# Minibinder mutants against an HTH arsR-type domain-containing protein from Candidatus Woesearchaeota

Target sequence: MQMSAKQTPKQTLASARHSPRMLAAFYKALGDEQRLAILRQLAQQGEQCICDIAHSLGRDQSVAYRHIRMLEAAGLVLTRKDGPYLLCRIAPGAKKHLEEPPCLKASRRR

Starting binder sequence: PSLFEKAMMRFARGNPEKAAKRHGMSEEDVVKLMYRYFFGEDEEEKEKAKRALSRVMADYLKEANQ

In silico complex, binder last:
């Protein structure tokens, strides 16, 4: 039942209508320079361990972890444990937004 | 940190709903554009998203440039 082109973008962040709380978490996650850098790194390089993320930021892992938690709360990042490692990746729902173009200049060509 | 990303941070911290509405966009459209900017598959796609976002964030781009 995956892969419906009609409602995919909304179900990832909060089925259908985003609550004010979910939208606030999304914008809060994007309001920090280091969190933006994390998103770019994960988008470009794929799944990374938190150690590599911390290294790229020049911060210790506890700081990187805090950023990851905020990104995870916003639905942008998922984590999984692999033994001693915490692996981070772009959430699958985030990729679905790329499959549906925004309604910009092409708003209903007639 | 680029000027555009500084503006994005300020936009996100401000009132995104009001800014999007002023430019005829839903918050959903803004979310889609931000995903395309960060996670787009090629530079052309990301640049198109950046241009669209720049219109919504015009005032913040001026503030970030100062």
């Amino acid at each position: 039942m995956q892969m419906s082109a009609k409602q995919t973008p909304k179900q990832t962040l909060a089925s259908a209508r985003h609550s004010p709380r979910m939208l606030a978490a999304f914008y809060k996650a994007l309001g920090d320079e280091q969190r933006l850098a994390i998103l770019r790194q994960l988008a470009q390089q794929g799944e990374q361990c938190i150690c590599d993320i911390a290294h790229s930021l020049g911060r210790d892992q506890s700081v990187a972890y805090r950023h990851i938690r905020m990104l995870e709360a916003a639905g942008l990042v998922l984590t999984r444990k692999d033994g001693p490692y915490l692996l981070c990746r772009i959430a699958p729902g985030a990729k679905k937004h790329l499959e549906e173009p925004p309604c910009l200049k092409a708003s209903r060509r007639r | 940190p680029s000027l555009f990303e500084k503006a994005m941070m300020r936009f996100a911290r401000g009132n995104p709903e009001k800014a999007a509405k002023r430019h005829g966009m839903s918050e959903e459209d803004v979310v889609k554009l931000m995903y395309r900017y960060f996670f787009g598959e090629d530079e052309e796609e990301k640049e198109k998203a950046k241009r669209a976002l720049s219109r919504v964030m015009a005032d913040y781009l001026k503030e970030a440039n100062q």

All structures and outcomes described here were predicted computationally, and none was tested experimentally.

## F39V

The binder mutation F39V left predicted binding essentially unchanged. In helix 3, F39 had lain against target L39, A43, I90 and L98. Valine retained only A43 and I90, while binder K32 gained a hydrogen bond to the target P101 backbone. A smaller hydrophobic residue appeared tolerable, but the starting design remained the current lead.

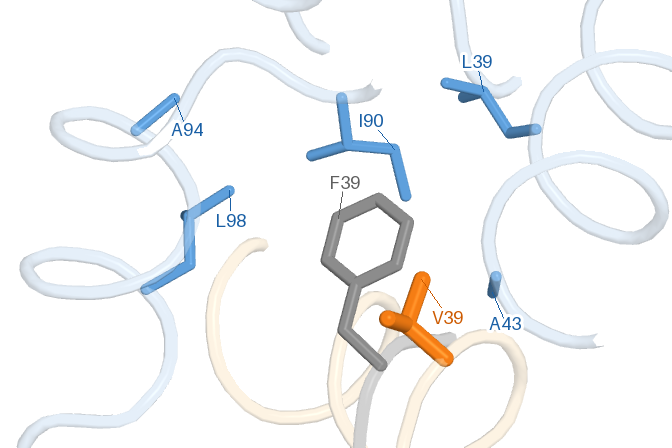
F39V near target L39, A43, I90 and L98, with the old side chain in gray, the new one in orange and target residues in blue. The close-ups each come from a single predicted structure, whose polar contacts are dashed; some don't hold up in repeat predictions, and the text doesn't count them.

## D29V+L33V+Y37W

This helix 3 mutant was predicted to bind about as well as the current lead and was not kept. L33 had contacted target P102 and L104, whereas D29 only grazed target P102 and C103, and Y37 grazed target R40. None of the replacements made a persistent contact, suggesting that these interactions contributed little.

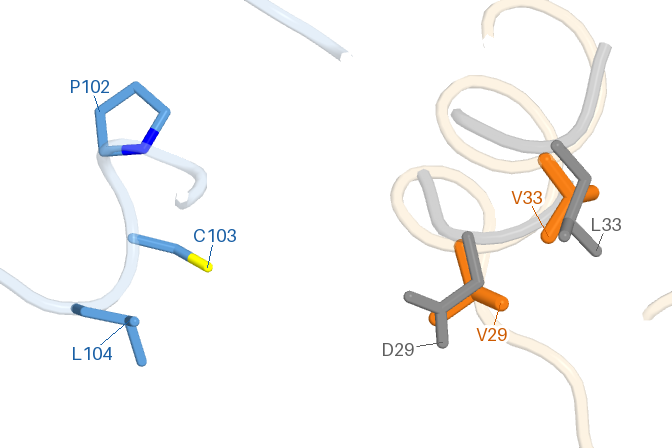
D29V and L33V with target P102, C103 and L104.

## K32N

K32N brought no appreciable predicted gain or loss and was set aside. Lysine had formed a salt bridge with target E100 and rested against P102. The shorter, neutral asparagine merely brushed target L98, E99 and P101, so the salt bridge seemed dispensable.

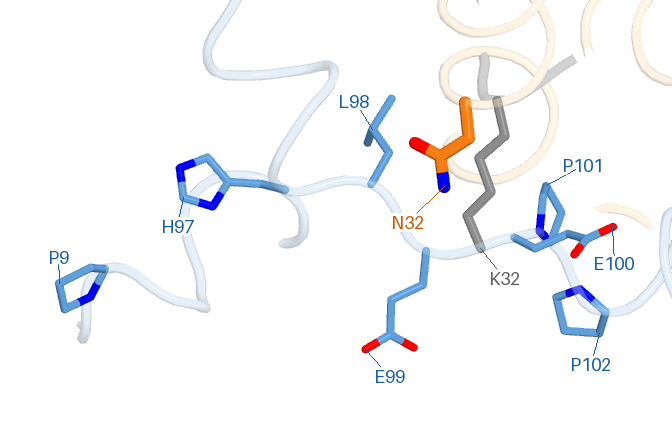
K32N beside target residues H97 to P102.

## M9H

Predicted binding was similar with M9H, and the current lead stood. In helix 1, methionine had contacted target G31, D32, E33 and L36. Histidine lost L36 but hydrogen-bonded to the G31 and D32 backbone, possibly trading hydrophobic contact for polar interactions of similar value.

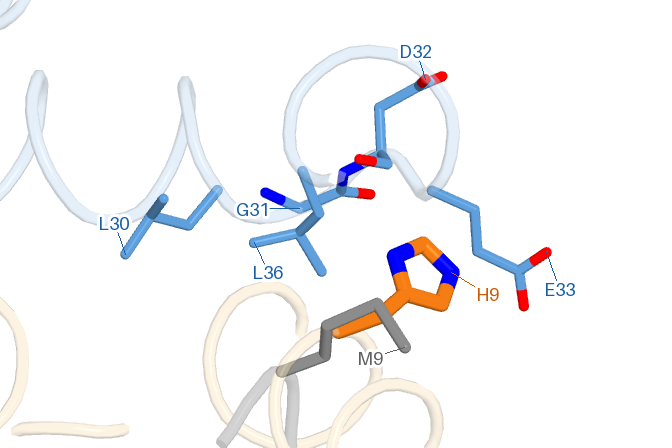
M9H with target G31, D32, E33 and L36.

## M34I

M34I was predicted to stabilize the complex greatly and became the current lead. Both side chains at this helix 3 position contacted target F26 and L30, and binder K32 newly reached target H97. The contacts alone did not explain so large an effect, although the less flexible isoleucine may have fitted this hydrophobic surface at a lower entropic cost.

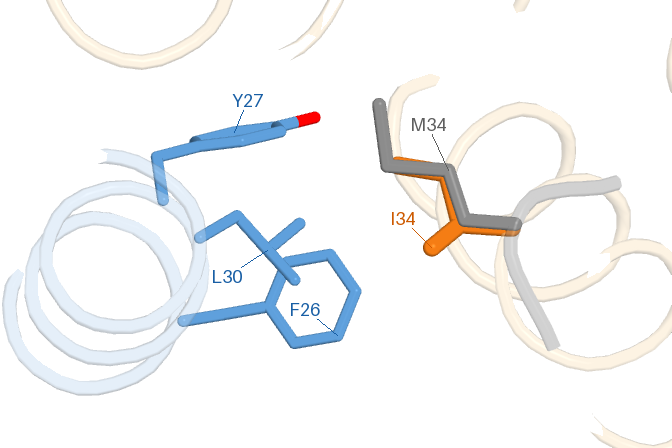
M34I with target F26, Y27 and L30.

## A12D

A12D caused a large predicted loss and was rejected. The alanine in helix 1 had sat against target Y27 and L30, whereas the mutant could not be placed reliably on the target. Burying a carboxylate against these aromatic and aliphatic side chains was probably costly.

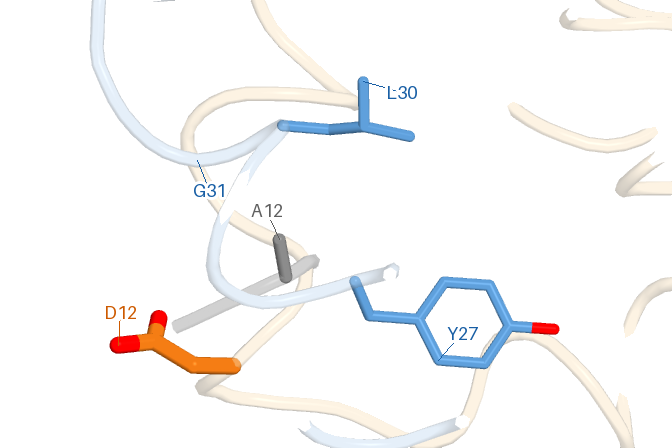
A12D near target Y27, L30 and G31.

## Y35D

Y35D was predicted to impair binding severely and was discarded. From helix 3, the tyrosine had contacted target F26, L76 and A94 and hydrogen-bonded to the G75 backbone. No dependable binding mode emerged with aspartate, which presumably could neither fill this hydrophobic site nor stay hydrated within it.

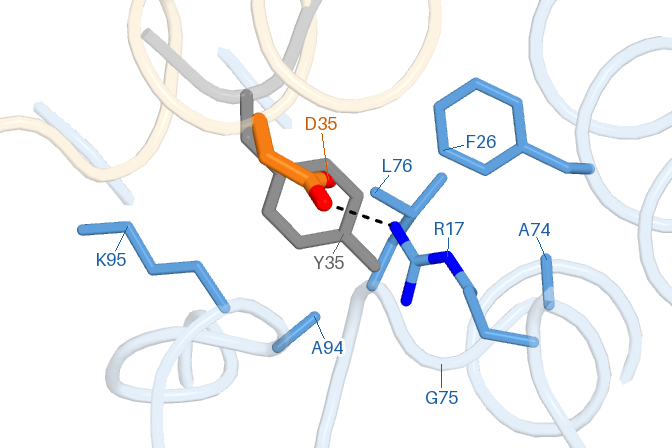
Y35D with target F26, G75, L76 and A94.

## M9V

A large predicted gain followed M9V, which joined M34I in the current lead. Valine preserved methionine's contacts with target G31, D32, E33 and L36. Elsewhere, binder R36 reached target P102, and binder Y35 lost its hydrogen bond to target G75. These changes offered no clear explanation, but compact, nonpolar valine may have suited a close approach to the target backbone better than methionine or histidine.

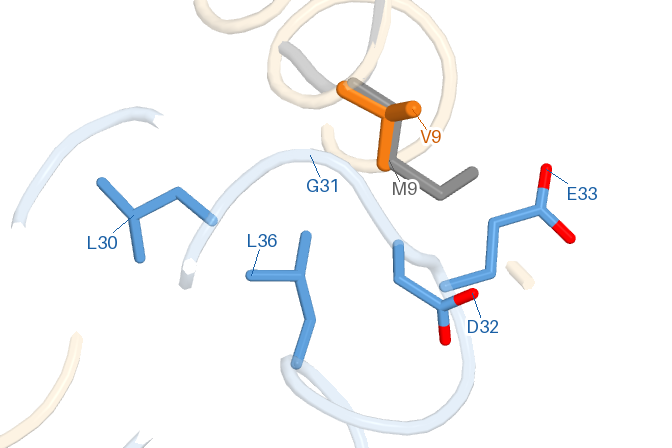
M9V alongside target L30, G31, D32, E33 and L36.

## A12F+P16K+Y35N

Predicted binding was much weaker for this mutant, which was dropped. A12 had contacted target Y27 and L30, P16 in helix 2 had met target Y27, and Y35 had engaged target F26, L76, A94 and H97. The mutant's placement was uncertain. Removing the ring at position 35 could have mattered, as with Y35D, but the mutations' effects could not be separated.

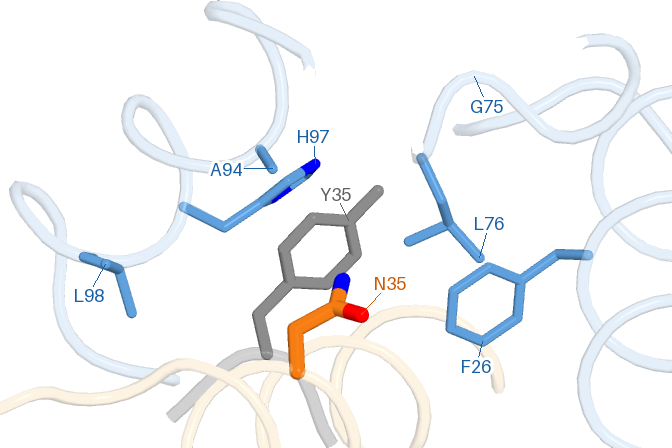
Y35N, overlaid on the earlier design's pose, with target F26, L76, A94 and H97.

## V31Y

V31Y was predicted to destabilize the complex markedly and was not retained. Tyrosine kept the helix 3 valine's contacts with target H18 and F26, adding L23 and a hydrogen bond to Y27 involving backbone. However, binder Y35 lost target H97, and binder R36 lost target P102. The bulky ring may have disturbed the seating of the helix.

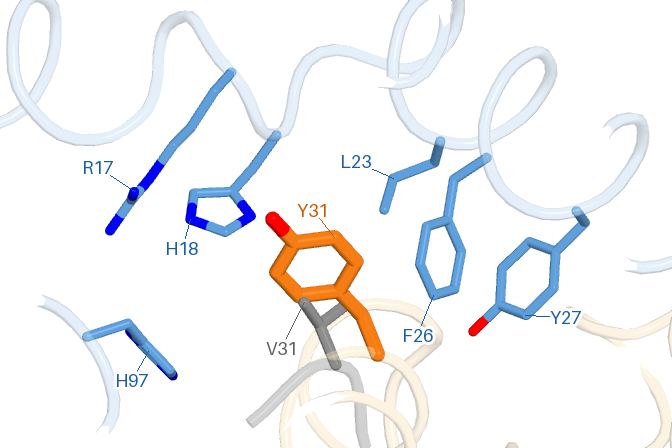
V31Y among target H18, L23, F26 and Y27.

## E27L

E27L produced a predicted loss, leaving the current lead in place. Like the helix 3 glutamate, leucine touched target L23, and it added contact and a backbone-mediated hydrogen bond with target Y27. Binder V31, R36 and F39 lost target H18, P102 and A94, respectively. The closer approach to Y27 may have come at the expense of fit elsewhere.

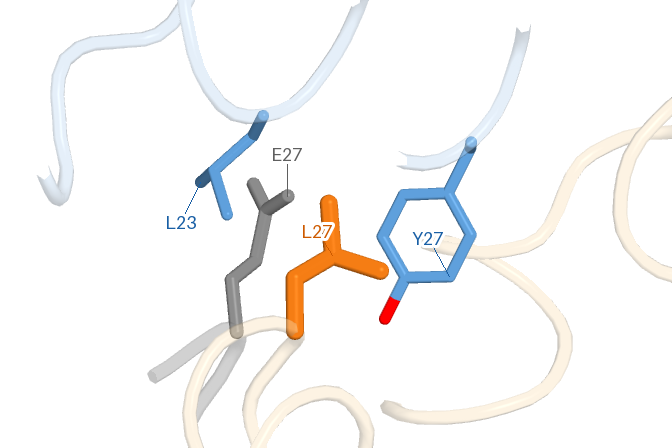
E27L with target L23 and Y27.

## D29E

D29E made little difference to predicted binding and was not adopted. Aspartate had touched target C103 and hydrogen-bonded to its backbone, whereas the longer glutamate made no lasting contact. This interaction with the target's C-terminal loop therefore seemed to contribute little.

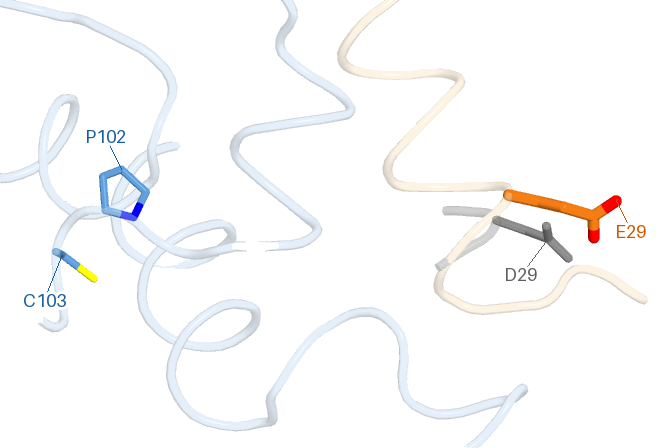
D29E near target P102 and C103.

## A12F+K32I+F39Y

Together these mutations were predicted to impair binding, and none was kept. F12 added target F26 to alanine's contacts with Y27 and L30, and I32 touched target P102 as lysine had. Y39 hydrogen-bonded to the target L76 backbone and kept I90, A94 and L98, but lost L39 and A43. Crowding at position 12 or a partly buried hydroxyl at position 39 was plausible, though neither was tested alone.

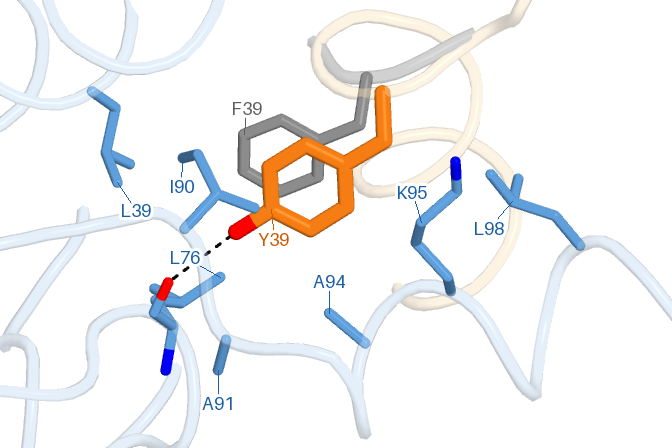
F39Y with target L39, L76, I90, A94 and L98.

## Y37W+F38L+D59E

Predicted binding was stronger for this mutant, which became the current lead. Y37 had lacked a stable contact, but W37 reached target L36. L38 kept phenylalanine's contact with target L39 and gave up L36, as did binder V9. Position 59, in helix 4, stayed off the interface, while binder F11 and I34 gained target Y27. Hydrophobic repacking around target L36 may have helped, but no single mutation could be credited, and Y37W had appeared earlier in a neutral combination.

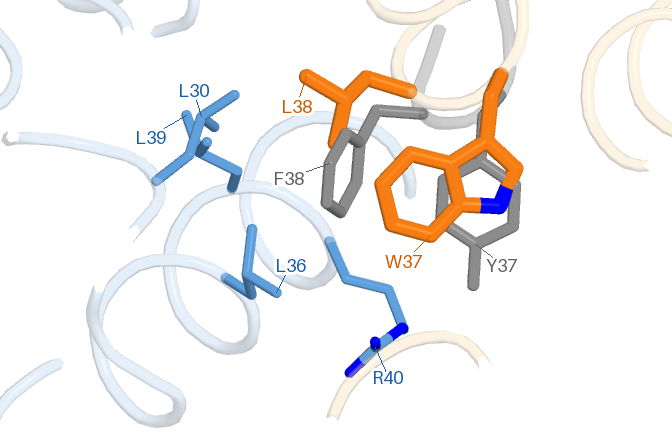
F38L and Y37W with target L30, L36, L39 and R40.

## E27M+Y35F+R36E

This combination was predicted to destabilize the complex and was rejected. M27 kept target L23 and, like L27, added Y27. F35 retained target F26 and L76 but exchanged A94 and H97 for L98. R36 had contacted target L98 and P101 and hydrogen-bonded to the L98 backbone, whereas E36 scarcely reached L98. Binder D29, K32 and L33 all lost target P102. The negative charge near target E99 and E100 may have been unfavorable, although R36E was not isolated.

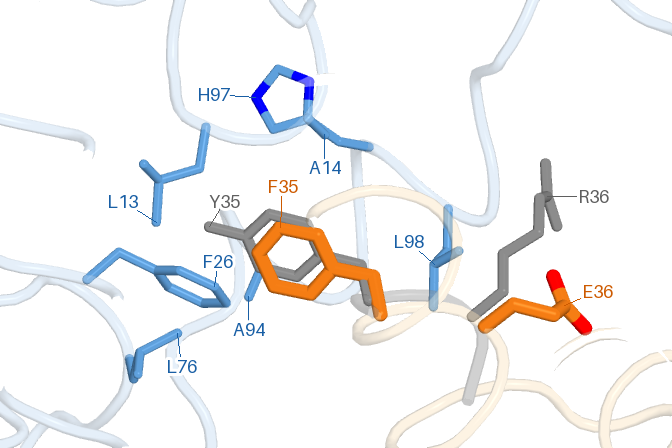
Y35F and R36E with target F26, L76, A94, H97 and L98.

## V31F+Y35F+F39S

These mutations gave a large predicted loss and were not carried forward. The binder shifted on the target and lost contacts with its P102. F31 added target L23 and Y27 to valine's F26 contact, while F35 lost target F26 and H97 and gained I90. S39 touched only target K95, abandoning L39, L76, I90 and L98. Added bulk at position 31 and lost hydrophobic contact at position 39 may both have contributed.

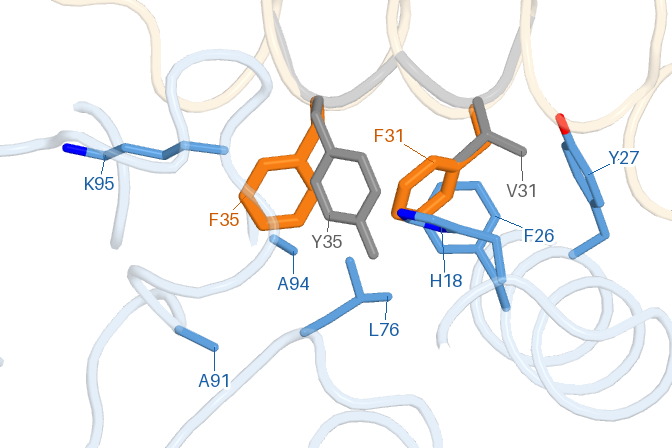
Y35F and V31F, with the old binder overlaid on the new pose, near target H18, F26, Y27, L76 and A94.

## E5F+E28D+I34F

Predicted binding was weaker with E5F+E28D+I34F, so the current lead was retained. In helix 1, F5 contacted target L36, A37 and R40 but forfeited glutamate's salt bridge with R40. E28 had touched target H18, and D28 formed hydrogen bonds with target R17 and H18. F34 kept target F26 and L30 but exchanged Y27 for L39. The lost salt bridge or the larger residue at position 34 might have outweighed the new hydrogen bonds.

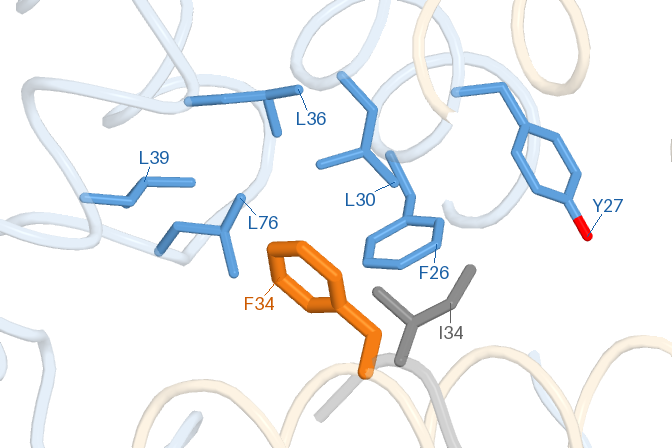
I34F with target F26, Y27, L30 and L39.

## M9V+M34I+Y37W+F38L+D59E

The best design carried these mutations. Its interface was modelled with confidence, and its predicted binding was much stronger than that of the starting design.

Final binder sequence: PSLFEKAMVRFARGNPEKAAKRHGMSEEDVVKLIYRWLFGEDEEEKEKAKRALSRVMAEYLKEANQ

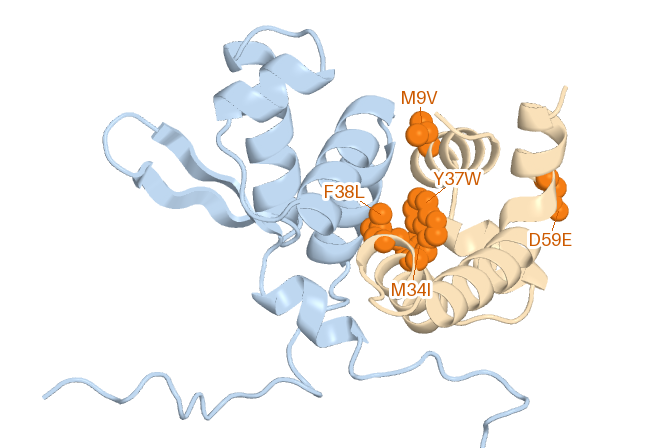
The final complex, with the target in pale blue, the binder in pale orange and side chains differing from the start as orange spheres.

The predictions favored a largely hydrophobic interface carried by binder helices 1 and 3. The clearest gains came from compact, branched side chains: valine at position 9 beside target G31 to E33, and isoleucine at position 34 against target F26, Y27 and L30. Small nonpolar residues were favored at position 12, facing target Y27 and L30, and position 31, facing target F26. Tyrosine suited position 35, among target F26, L76, A94 and H97. Position 39, near target I90, accepted phenylalanine or valine. W37 and L38, over target L36 and L39, were favored as part of a combination.

Among the binder's polar residues, the predictions supported keeping E27 and, less conclusively, E5 opposite target R40 and R36 beside the target L98 backbone. Positions 29, 32 and 33, along the target's C-terminal loop, appeared tolerant. The predictions disfavored aspartate at positions 12 and 35, a bulky aromatic residue at position 31 and leucine at position 27, even though the last two changes created new contacts.